# Nanobody substitutions at an acylphosphatase interface

The target was an acylphosphatase from unclassified Candidatus Riflebacteria.

Target sequence: MAENELIRIRLLVRGRVQGVGFRRFVWRVAQSLPIGGWVKNQPEGSVEIEACGAIGHIGHFISDVRAGSFLSRVDEIEELRREKLNQMPDAVFEIR

Starting nanobody, numbered sequentially: QVQLQESGGGLVQAGGSLRLSCAASGGVSIITAMGWFRQAPGKEREFVAASRIATGTKYYADSVRGRFTISRDNAKNTVYLEMNSLKPEDTAVYYCAAGTDRFGNAYEQSSYAFWGQGTQVTVSS

Predicted complex (target, then binder):
């Protein structure tokens, strides 16, 4: 696999990740990379993320999200699914 | 060159728990993911769970999500599978697997280059 290959990935982040500014932190990480998608709170306390971009950039994004922000604690990241993309979606990364 | 040693299999009653271990040795620096597959008699080998080494990102088959937990001890190059709420349908030989393609799809058997010998898990009703 080439690190320039484009993918759409769905992640579930567990930990102390709601009510602590975590979605804004994820958005800020995404702004530093050529990544589209969204971040959203889930009713059970986790945060769900969709990220689109080159595999190499997605790897950097996941690493930074794993480190977390000052007020958050990331306990686990699970990849729910991924798919190959032929082109980047015409969307910016947003908080939902 | 990479060698994988499984342990922790056995016989357990339905509803019970087991913890499998897989220790990696040899050229472990090339490993980018470790995981577990299983094969029941008369069935094809199927994915159970995996973890990427660098990010710790985890993968679970739908049939085990919520019941099984994969974890890793970085100091020991060992991956664990905690199996809770076991069902007779979980009876299988469980294989540890290691992959070296950091961009490979962790769900796919073809992404894994090294395999352990397998350990039997039997769940009685």
């Amino acid at each position: 696999m080439a690190e320039n290959e484009l993918i759409r990935i769905r992640l579930l982040v567990r930990g102390r990740v709601q009510g602590v500014g975590f979605r804004r932190f994820v958005w800020r990480v995404a702004q530093s990379l050529p990544i589209g998608g969204w971040v959203k709170n889930q009713p059970e306390g986790s945060v769900e993320i969709e990220a689109c971009g080159a595999i190499g950039h997605i790897g950097h994004f996941i690493s930074d999200v794993r480190a977390g922000s000052f007020l958050s604690r990331v306990d686990e990241i699970e990849e729910l699914r991924r798919e190959k993309l032929n082109q980047m979606p015409d969307a910016v990364f947003e908080i939902r | 060159q990479v060698q994988l040693q499984e342990s922790g299999g056995g016989l357990v009653q339905a509803g019970g728990s087991l913890r499998l271990s897989c220790a990696a040795s040899g050229g472990v620096s090339i490993i980018t993911a470790m995981g577990w597959f299983r094969q029941a008699p008369g069935k094809e080998r199927e994915f159970v769970a995996a973890s990427r080494i660098a990010t710790g990102t985890k993968y679970y088959a739908d049939s085990v999500r919520g019941r099984f937990t994969i974890s890793r001890d970085n100091a020991k190059n060992t991956v664990y599978l905690e199996m809770n709420s076991l069902k007779p349908e979980d009876t299988a030989v469980y294989y540890c697997a290691a992959g070296t393609d950091r961009f490979g799809n962790a769900y796919e058997q073809s992404s894994y280059a090294f395999w352990g010998q397998g350990t039997q898990v039997t769940v009685s009703s």

All structures and binding effects here were model predictions, and experiments might show something different.

## 1. Y59H

The starting nanobody served as the template, the running best against which each mutant was compared. Y59H replaced a CDR2 tyrosine that lay against target Glu79 and hydrogen-bonded to it. The mutant underperformed in silico and was dropped. It had no reliable pose, but the shorter histidine may have failed to reach the carboxylate as the tyrosine did.

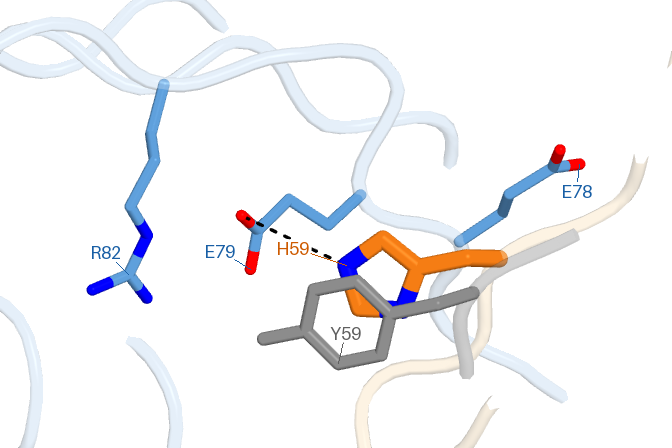
Y59H near target Glu78, Glu79 and Arg82, with the old side chain in gray, the new one in orange and target residues in blue. Throughout, dashed lines are the polar contacts of just the one model drawn; a bond that most other predictions lack is treated as absent in the text.

## 2. K58Y

Binder Lys58, in CDR2, rested against target Glu76 and formed backbone-to-backbone hydrogen bonds with Ile77 and Glu79 of the same strand. With K58Y, the modelled interface deteriorated sharply. The binder could not be placed with confidence. Tyrosine removed a positive charge beside an acidic residue, and its bulk may have disturbed the backbone pairing.

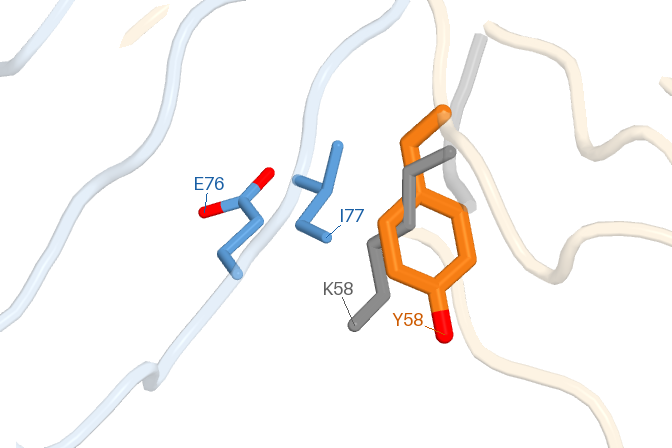
K58Y beside target Glu76 and Ile77.

## 3. K58H + Y59E

K58H + Y59E replaced both the lysine that paired with the target strand and the tyrosine bonded to target Glu79. The combination was predicted to be harmful, and its pose was uncertain. Histidine is mostly uncharged at neutral pH, and the new glutamate may have been repelled by the acidic strand, although the two effects were not separated.

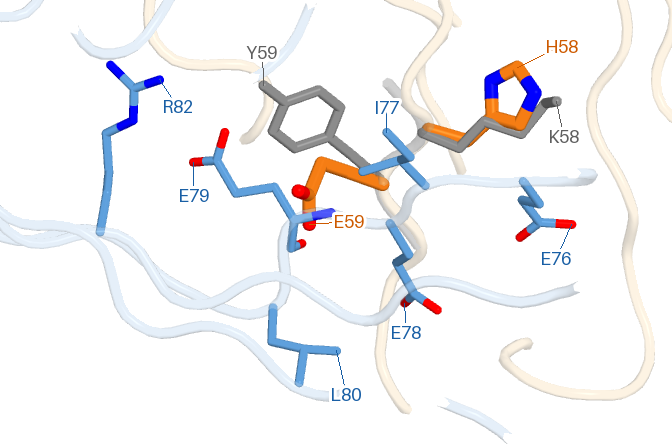
K58H + Y59E laid onto the template's pose, with target Glu76 through Leu80 and Arg82.

## 4. D101F

Binder Asp101, in CDR3, only grazed target Met1. D101F was predicted to destabilize the complex. No dependable pose emerged, and so faint an original contact did not explain the loss. The aspartate may have helped shape the loop, or the site may have been poorly suited to a large hydrophobic ring.

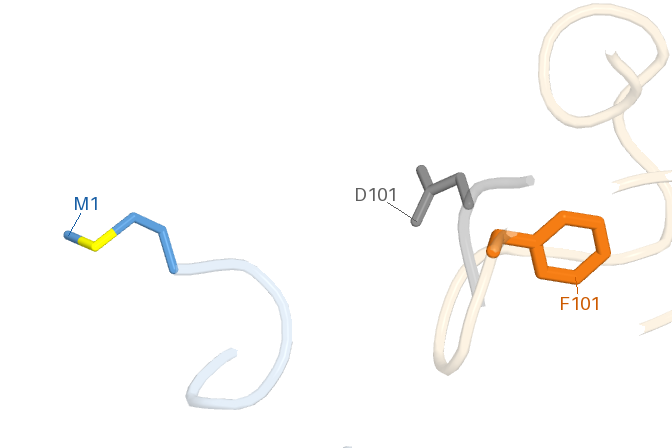
D101F near target Met1.

## 5. F103W

F103W enlarged a CDR3 ring that sat against target Met1 and Glu3, in the N-terminal loop, and Ile55, in a helix. The mutant outperformed the template in silico and replaced it.

Trp103 kept those contacts and also reached target Gly56. Elsewhere in CDR3, Asn105 now met target Arg82, and Tyr107 met target Leu80. The broader indole probably covered more of this patch and may have helped seat the loop.

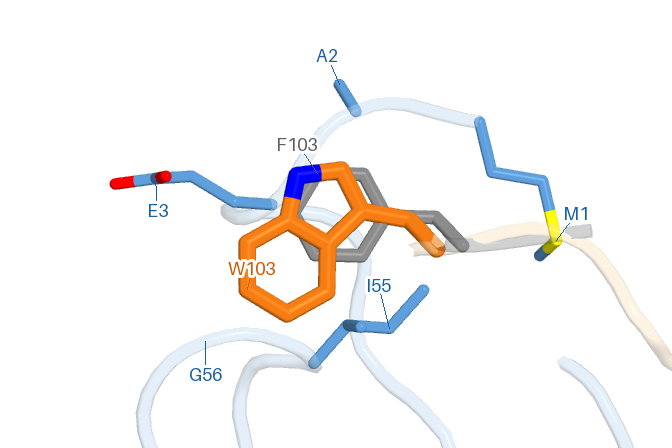
F103W among target Met1, Ala2, Glu3, Ile55 and Gly56.

## 6. D101F + G104Q

In the updated template, binder Asp101 hydrogen-bonded to the backbone of target Met1, while binder Gly104 brushed target Met1 and Arg82. D101F + G104Q underperformed by a wide margin and gave no trustworthy pose. Phenylalanine could not supply the side-chain hydrogen bond, and glutamine may have crowded a turn suited to glycine.

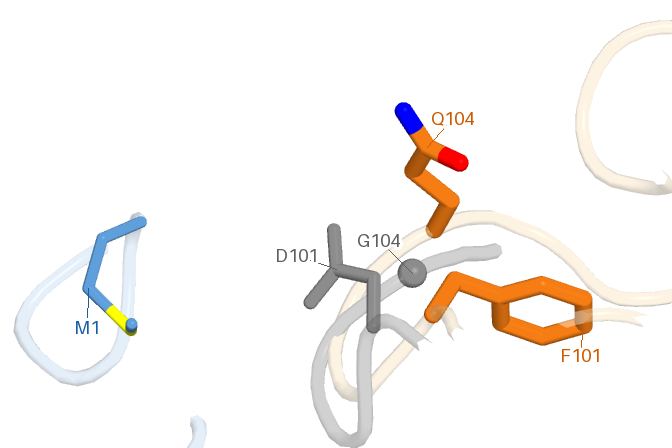
D101F + G104Q near target Met1.

## 7. A106P + Y107F

These substitutions lay side by side in CDR3. Ala106 had no persistent target contact, whereas Tyr107 leaned on target Leu80 and hydrogen-bonded to the backbone of Glu79 and Leu80. The modelled interface improved greatly, and both substitutions entered the template.

Phe107 gave up the hydrogen bonds and lay against target Leu80 and Arg81, while Pro106 skimmed target Arg82. Binder Thr55 gained contact with target Ser63, and binder Trp103 with target Ala2. Proline may have stiffened the loop while the ring, freed of its hydroxyl, settled against the strand. Neither substitution was tested alone.

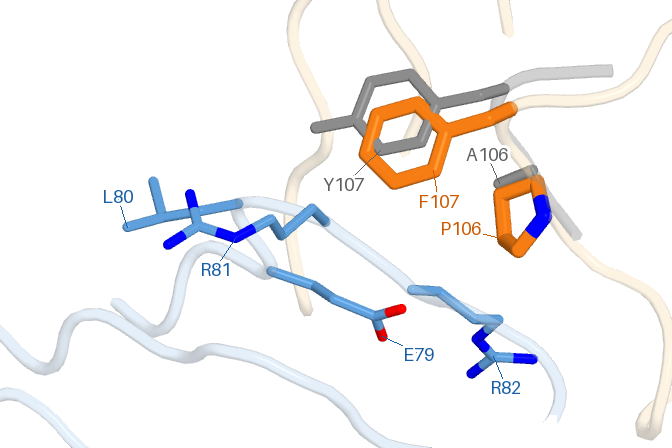
A106P + Y107F beside target Glu79, Leu80, Arg81 and Arg82.

## 8. Y59M + D101R

Y59M + D101R replaced the binder residues that hydrogen-bonded to target Glu79 and the Met1 backbone, respectively. The pair was predicted to destabilize the complex severely.

Met59 still touched target Glu79 but made no hydrogen bond, and Arg101 only brushed target Ala2. Binder Trp103 exchanged target Ala2 for Gly59, binder Phe107 gained target Glu79, and binder Thr55 lost target Ser63. The rearranged packing apparently could not compensate for the missing polar bonds.

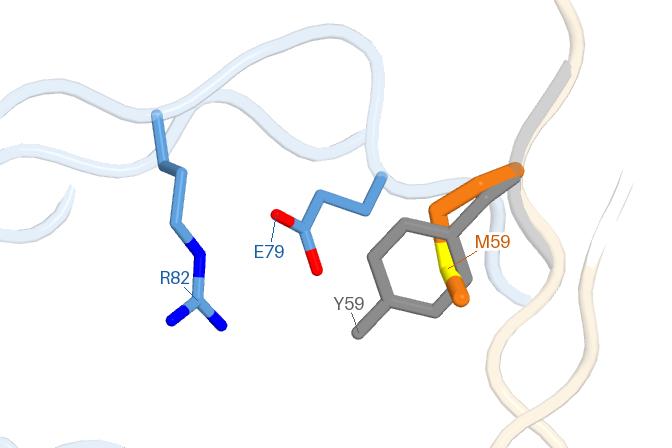
Y59M near target Glu79 and Arg82.

## 9. R52L + K58N + Y59R + G104L

Binder Arg52 sat close to the like-charged target Arg82. It was replaced along with the strand-pairing Lys58, the hydrogen-bonding Tyr59 and the lightly touching Gly104. This mutant fell far below the template in silico, and its placement was unresolved. Any relief of charge repulsion was probably outweighed by the other substitutions, so R52L itself could not be judged.

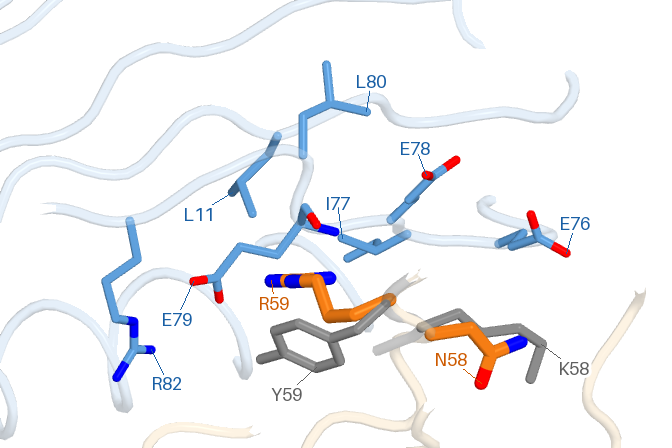
K58N + Y59R laid onto the template's pose, with target Leu11, Glu76 through Leu80, and Arg82.

## 10. T57V + S110G

Binder Thr57, in CDR2, rested on target Ile77 and Glu79, while Ser110, in CDR3, had no lasting target contact. T57V + S110G was predicted to be harmless but offered no gain, so the template was kept.

Val57 retained the same partners and Gly110 stayed clear of the target, although binder Thr55 lost target Ser63. Valine closely matches threonine in shape, suggesting that shape mattered more than the hydroxyl here.

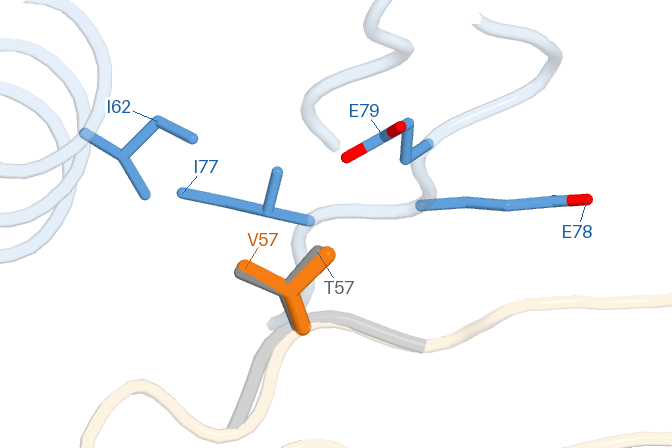
T57V with target Ile62, Ile77, Glu78 and Glu79.

## 11. T55V

Binder Thr55, in CDR2, faced a target helix, touching Ile62 and Ser63 and hydrogen-bonding through its backbone to Arg66. T55V performed about as well as the template in silico and was not adopted. Val55 contacted target Ser63 and Arg66, without the Ile62 contact or the hydrogen bond, and binder Trp103 lost target Ala2. New nonpolar contact may have roughly balanced these losses.

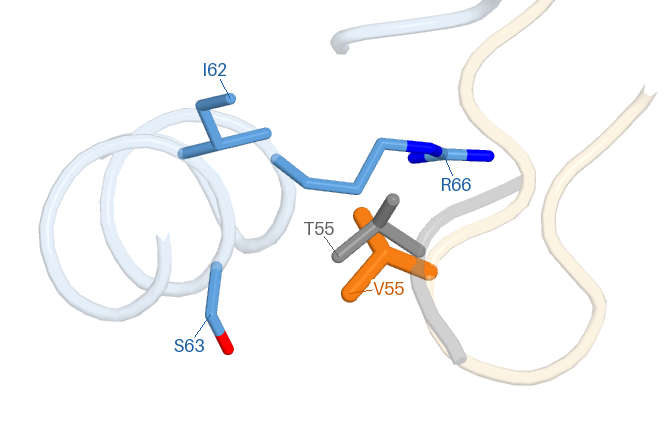
T55V facing target Ile62, Ser63 and Arg66.

## 12. F107E

F107E replaced the CDR3 ring lying against target Leu80 and Arg81. The substitution was predicted to be very harmful.

Glu107 made no consistent target contact, despite the nearby arginines. Binder Trp103 also lost target Ala2, and binder framework residue Arg65 came close to the like-charged target Arg14. The site appeared to need a hydrophobic surface, which a carboxylate could not provide.

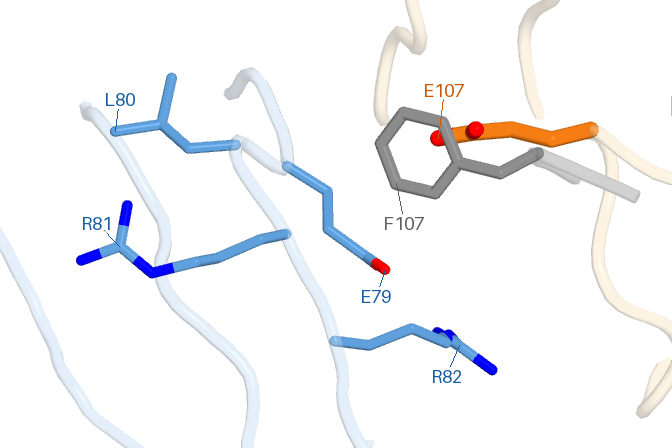
F107E near target Glu79, Leu80, Arg81 and Arg82.

## 13. G104A

G104A added a methyl group to the CDR3 glycine that grazed target Met1 and Arg82. The modelled interface deteriorated.

Ala104 kept both faint contacts, and binder Asn105 gained target Met1, but binder Phe107 lost target Leu80 and binder Thr55 lost target Ser63. These indirect changes suggested that glycine permitted a loop conformation that even a small side chain disturbed.

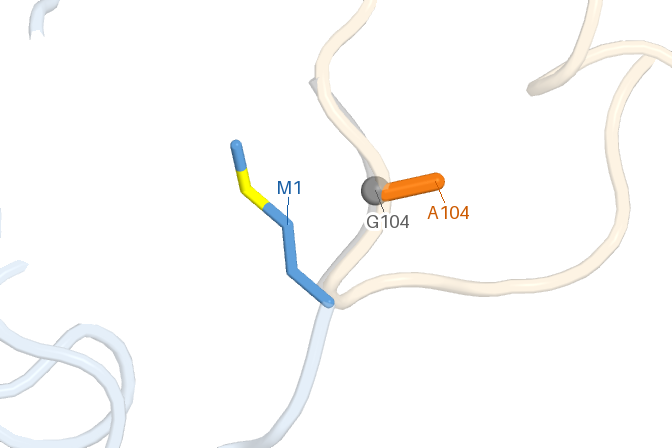
G104A near target Met1.

## 14. W103F

W103F restored the original CDR3 residue in place of a tryptophan that touched target Met1, Ala2, Glu3, Ile55 and Gly56. Predicted stability was essentially unchanged, and tryptophan stayed in the template.

Phe103 held target Met1, Glu3 and Ile55 but not Ala2 or Gly56. The earlier advantage of tryptophan thus seemed to depend on context, perhaps fading once binder Pro106 and Phe107 supported the loop.

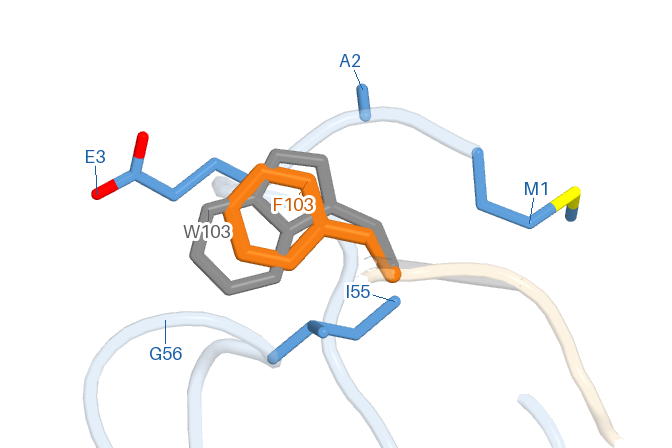
W103F among target Met1, Ala2, Glu3, Ile55 and Gly56.

## 15. T57N + D101V + G104R + F107N

This mutant altered binder Thr57 and Phe107, both resting on the target strand, and binder Asp101 and Gly104, both beside target Met1. It underperformed badly in silico, and no convincing pose was found. Loss of the ring, the aspartate's hydrogen bond and the glycine's flexibility could each have contributed.

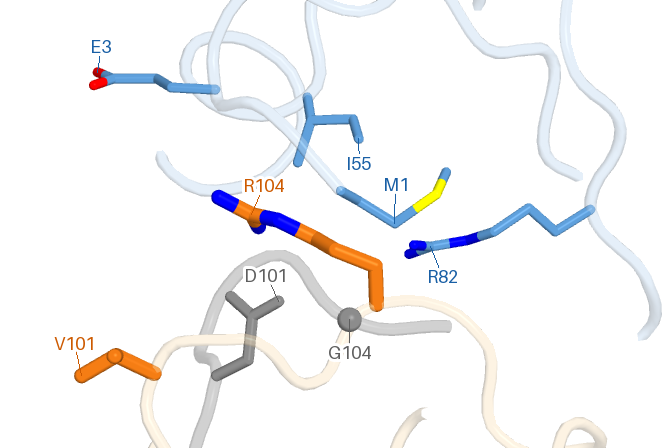
D101V + G104R laid onto the template's pose, with target Met1, Glu3, Ile55 and Arg82.

## 16. T57R

T57R put a long, charged side chain where binder Thr57 met target Ile77 and Glu79. The substitution was predicted to destabilize the complex strongly, and the binding pose became uncertain. Although the neighboring glutamate offered an opposite charge, arginine was probably too large for a site that accommodated threonine and valine.

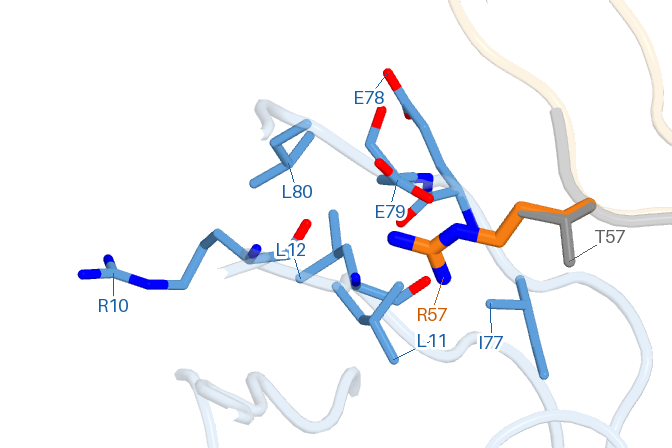
T57R laid onto the template's pose, with target Arg10 through Leu12 and Ile77 through Leu80.

## 17. T55I

T55I again changed the binder threonine that touched target Ile62 and Ser63 and bonded through its backbone to Arg66. It was predicted to be neutral and was not retained. Like valine, the isoleucine contacted target Ser63 and Arg66 without the hydrogen bond. The helix face seemed to tolerate β-branched residues without rewarding extra bulk.

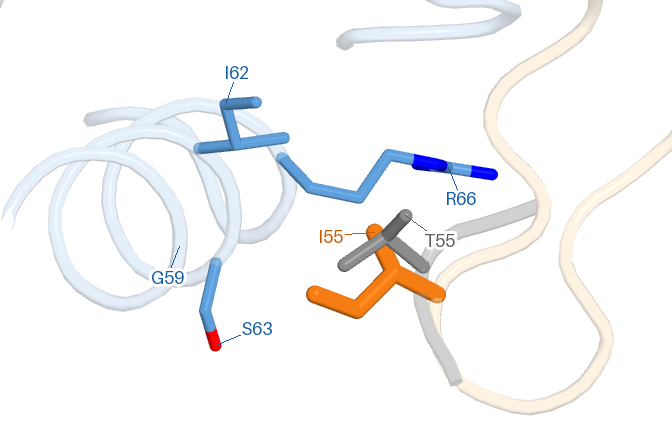
T55I facing target Gly59, Ile62, Ser63 and Arg66.

## 18. A54S + T55V + G56E + T57V

These substitutions covered consecutive CDR2 positions. Ala54 made no stable target contact, Thr55 met target Ile62, Ser63 and Arg66, Gly56 grazed target Ile77, and Thr57 rested on target Ile77 and Glu79. The combination was predicted to stabilize the complex and became the template.

Binder Glu56 formed a salt bridge and a backbone hydrogen bond with target Arg66. Val55 touched target Ile62, Ser63 and Arg66, Val57 kept the threonine's partners, and Ser54 remained out of contact. Binder Trp103 lost target Ala2. Because the valines had appeared in neutral mutants, the new charge pair was a plausible source of the gain, but G56E was never isolated.

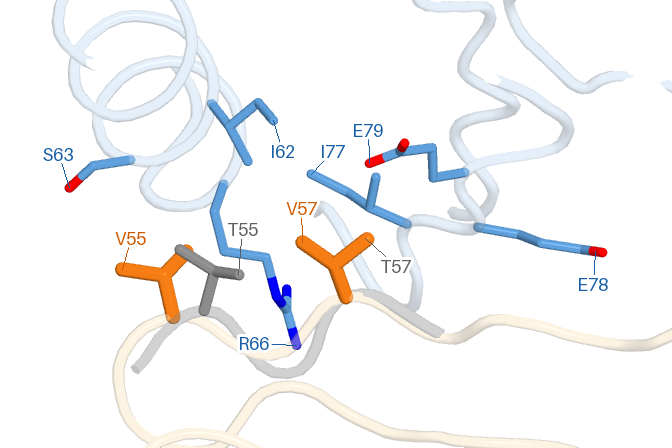
T55V + T57V with target Ile62, Ser63, Arg66, Ile77, Glu78 and Glu79.

## 19. Y59R + D101L

Binder Tyr59 still lay against and hydrogen-bonded to target Glu79, while binder Asp101 now only skimmed target Met1. Y59R + D101L was predicted to be highly harmful and was discarded. No reliable pose was obtained. Arginine's charge apparently could not stand in for the tyrosine's fit, though losing the aspartate may also have contributed.

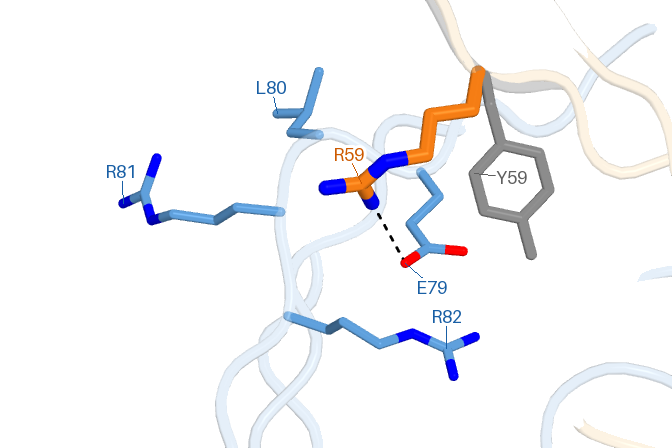
Y59R near target Glu79, Leu80, Arg81 and Arg82.

## The resulting design

Mutant 18 was the best overall, carrying A54S + T55V + G56E + T57V + F103W + A106P + Y107F. It far outperformed the starting nanobody in silico, and its interface was modelled with confidence.

Final sequence: QVQLQESGGGLVQAGGSLRLSCAASGGVSIITAMGWFRQAPGKEREFVAASRISVEVKYYADSVRGRFTISRDNAKNTVYLEMNSLKPEDTAVYYCAAGTDRWGNPFEQSSYAFWGQGTQVTVSS

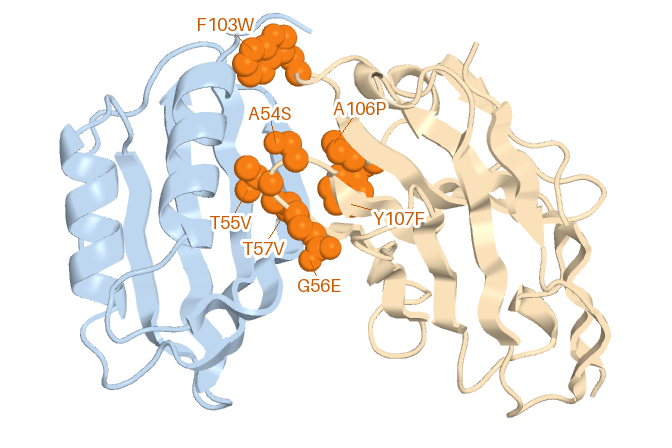
The final complex, with the target in pale blue, the binder in pale orange and side chains that differ from the start as orange spheres.

## What the predictions favored

The predictions favored a binder anchored along the target strand from Glu76 to Arg82. In the final design, binder Lys58 paired with the strand backbone and formed a salt bridge with target Glu76, while binder Tyr59 hydrogen-bonded to target Glu79. Every mutant altering either residue underperformed. Framework residues Tyr60 and Arg65, which were never varied, contacted target Glu78, the arginine through a salt bridge.

The neighboring CDR2 positions suited compact, β-branched side chains: threonine or valine at 57, and either of those or isoleucine at 55. Glutamate at 56 complemented target Arg66, although its benefit was inferred from a combined mutant.

In CDR3, the predictions favored an aromatic residue at 103 against the target's N-terminus and Ile55, and phenylalanine at 107 against target Leu80 and Arg81, preceded by proline. Asp101 and Gly104 were best left alone despite their modest contacts.

The substitutions to avoid were a long, charged residue at binder position 57, an acid at 107, any side chain at 104, and replacements of Lys58, Tyr59 or Asp101. Whether removing the like-charge approach of binder Arg52 to target Arg82 would help remained unresolved.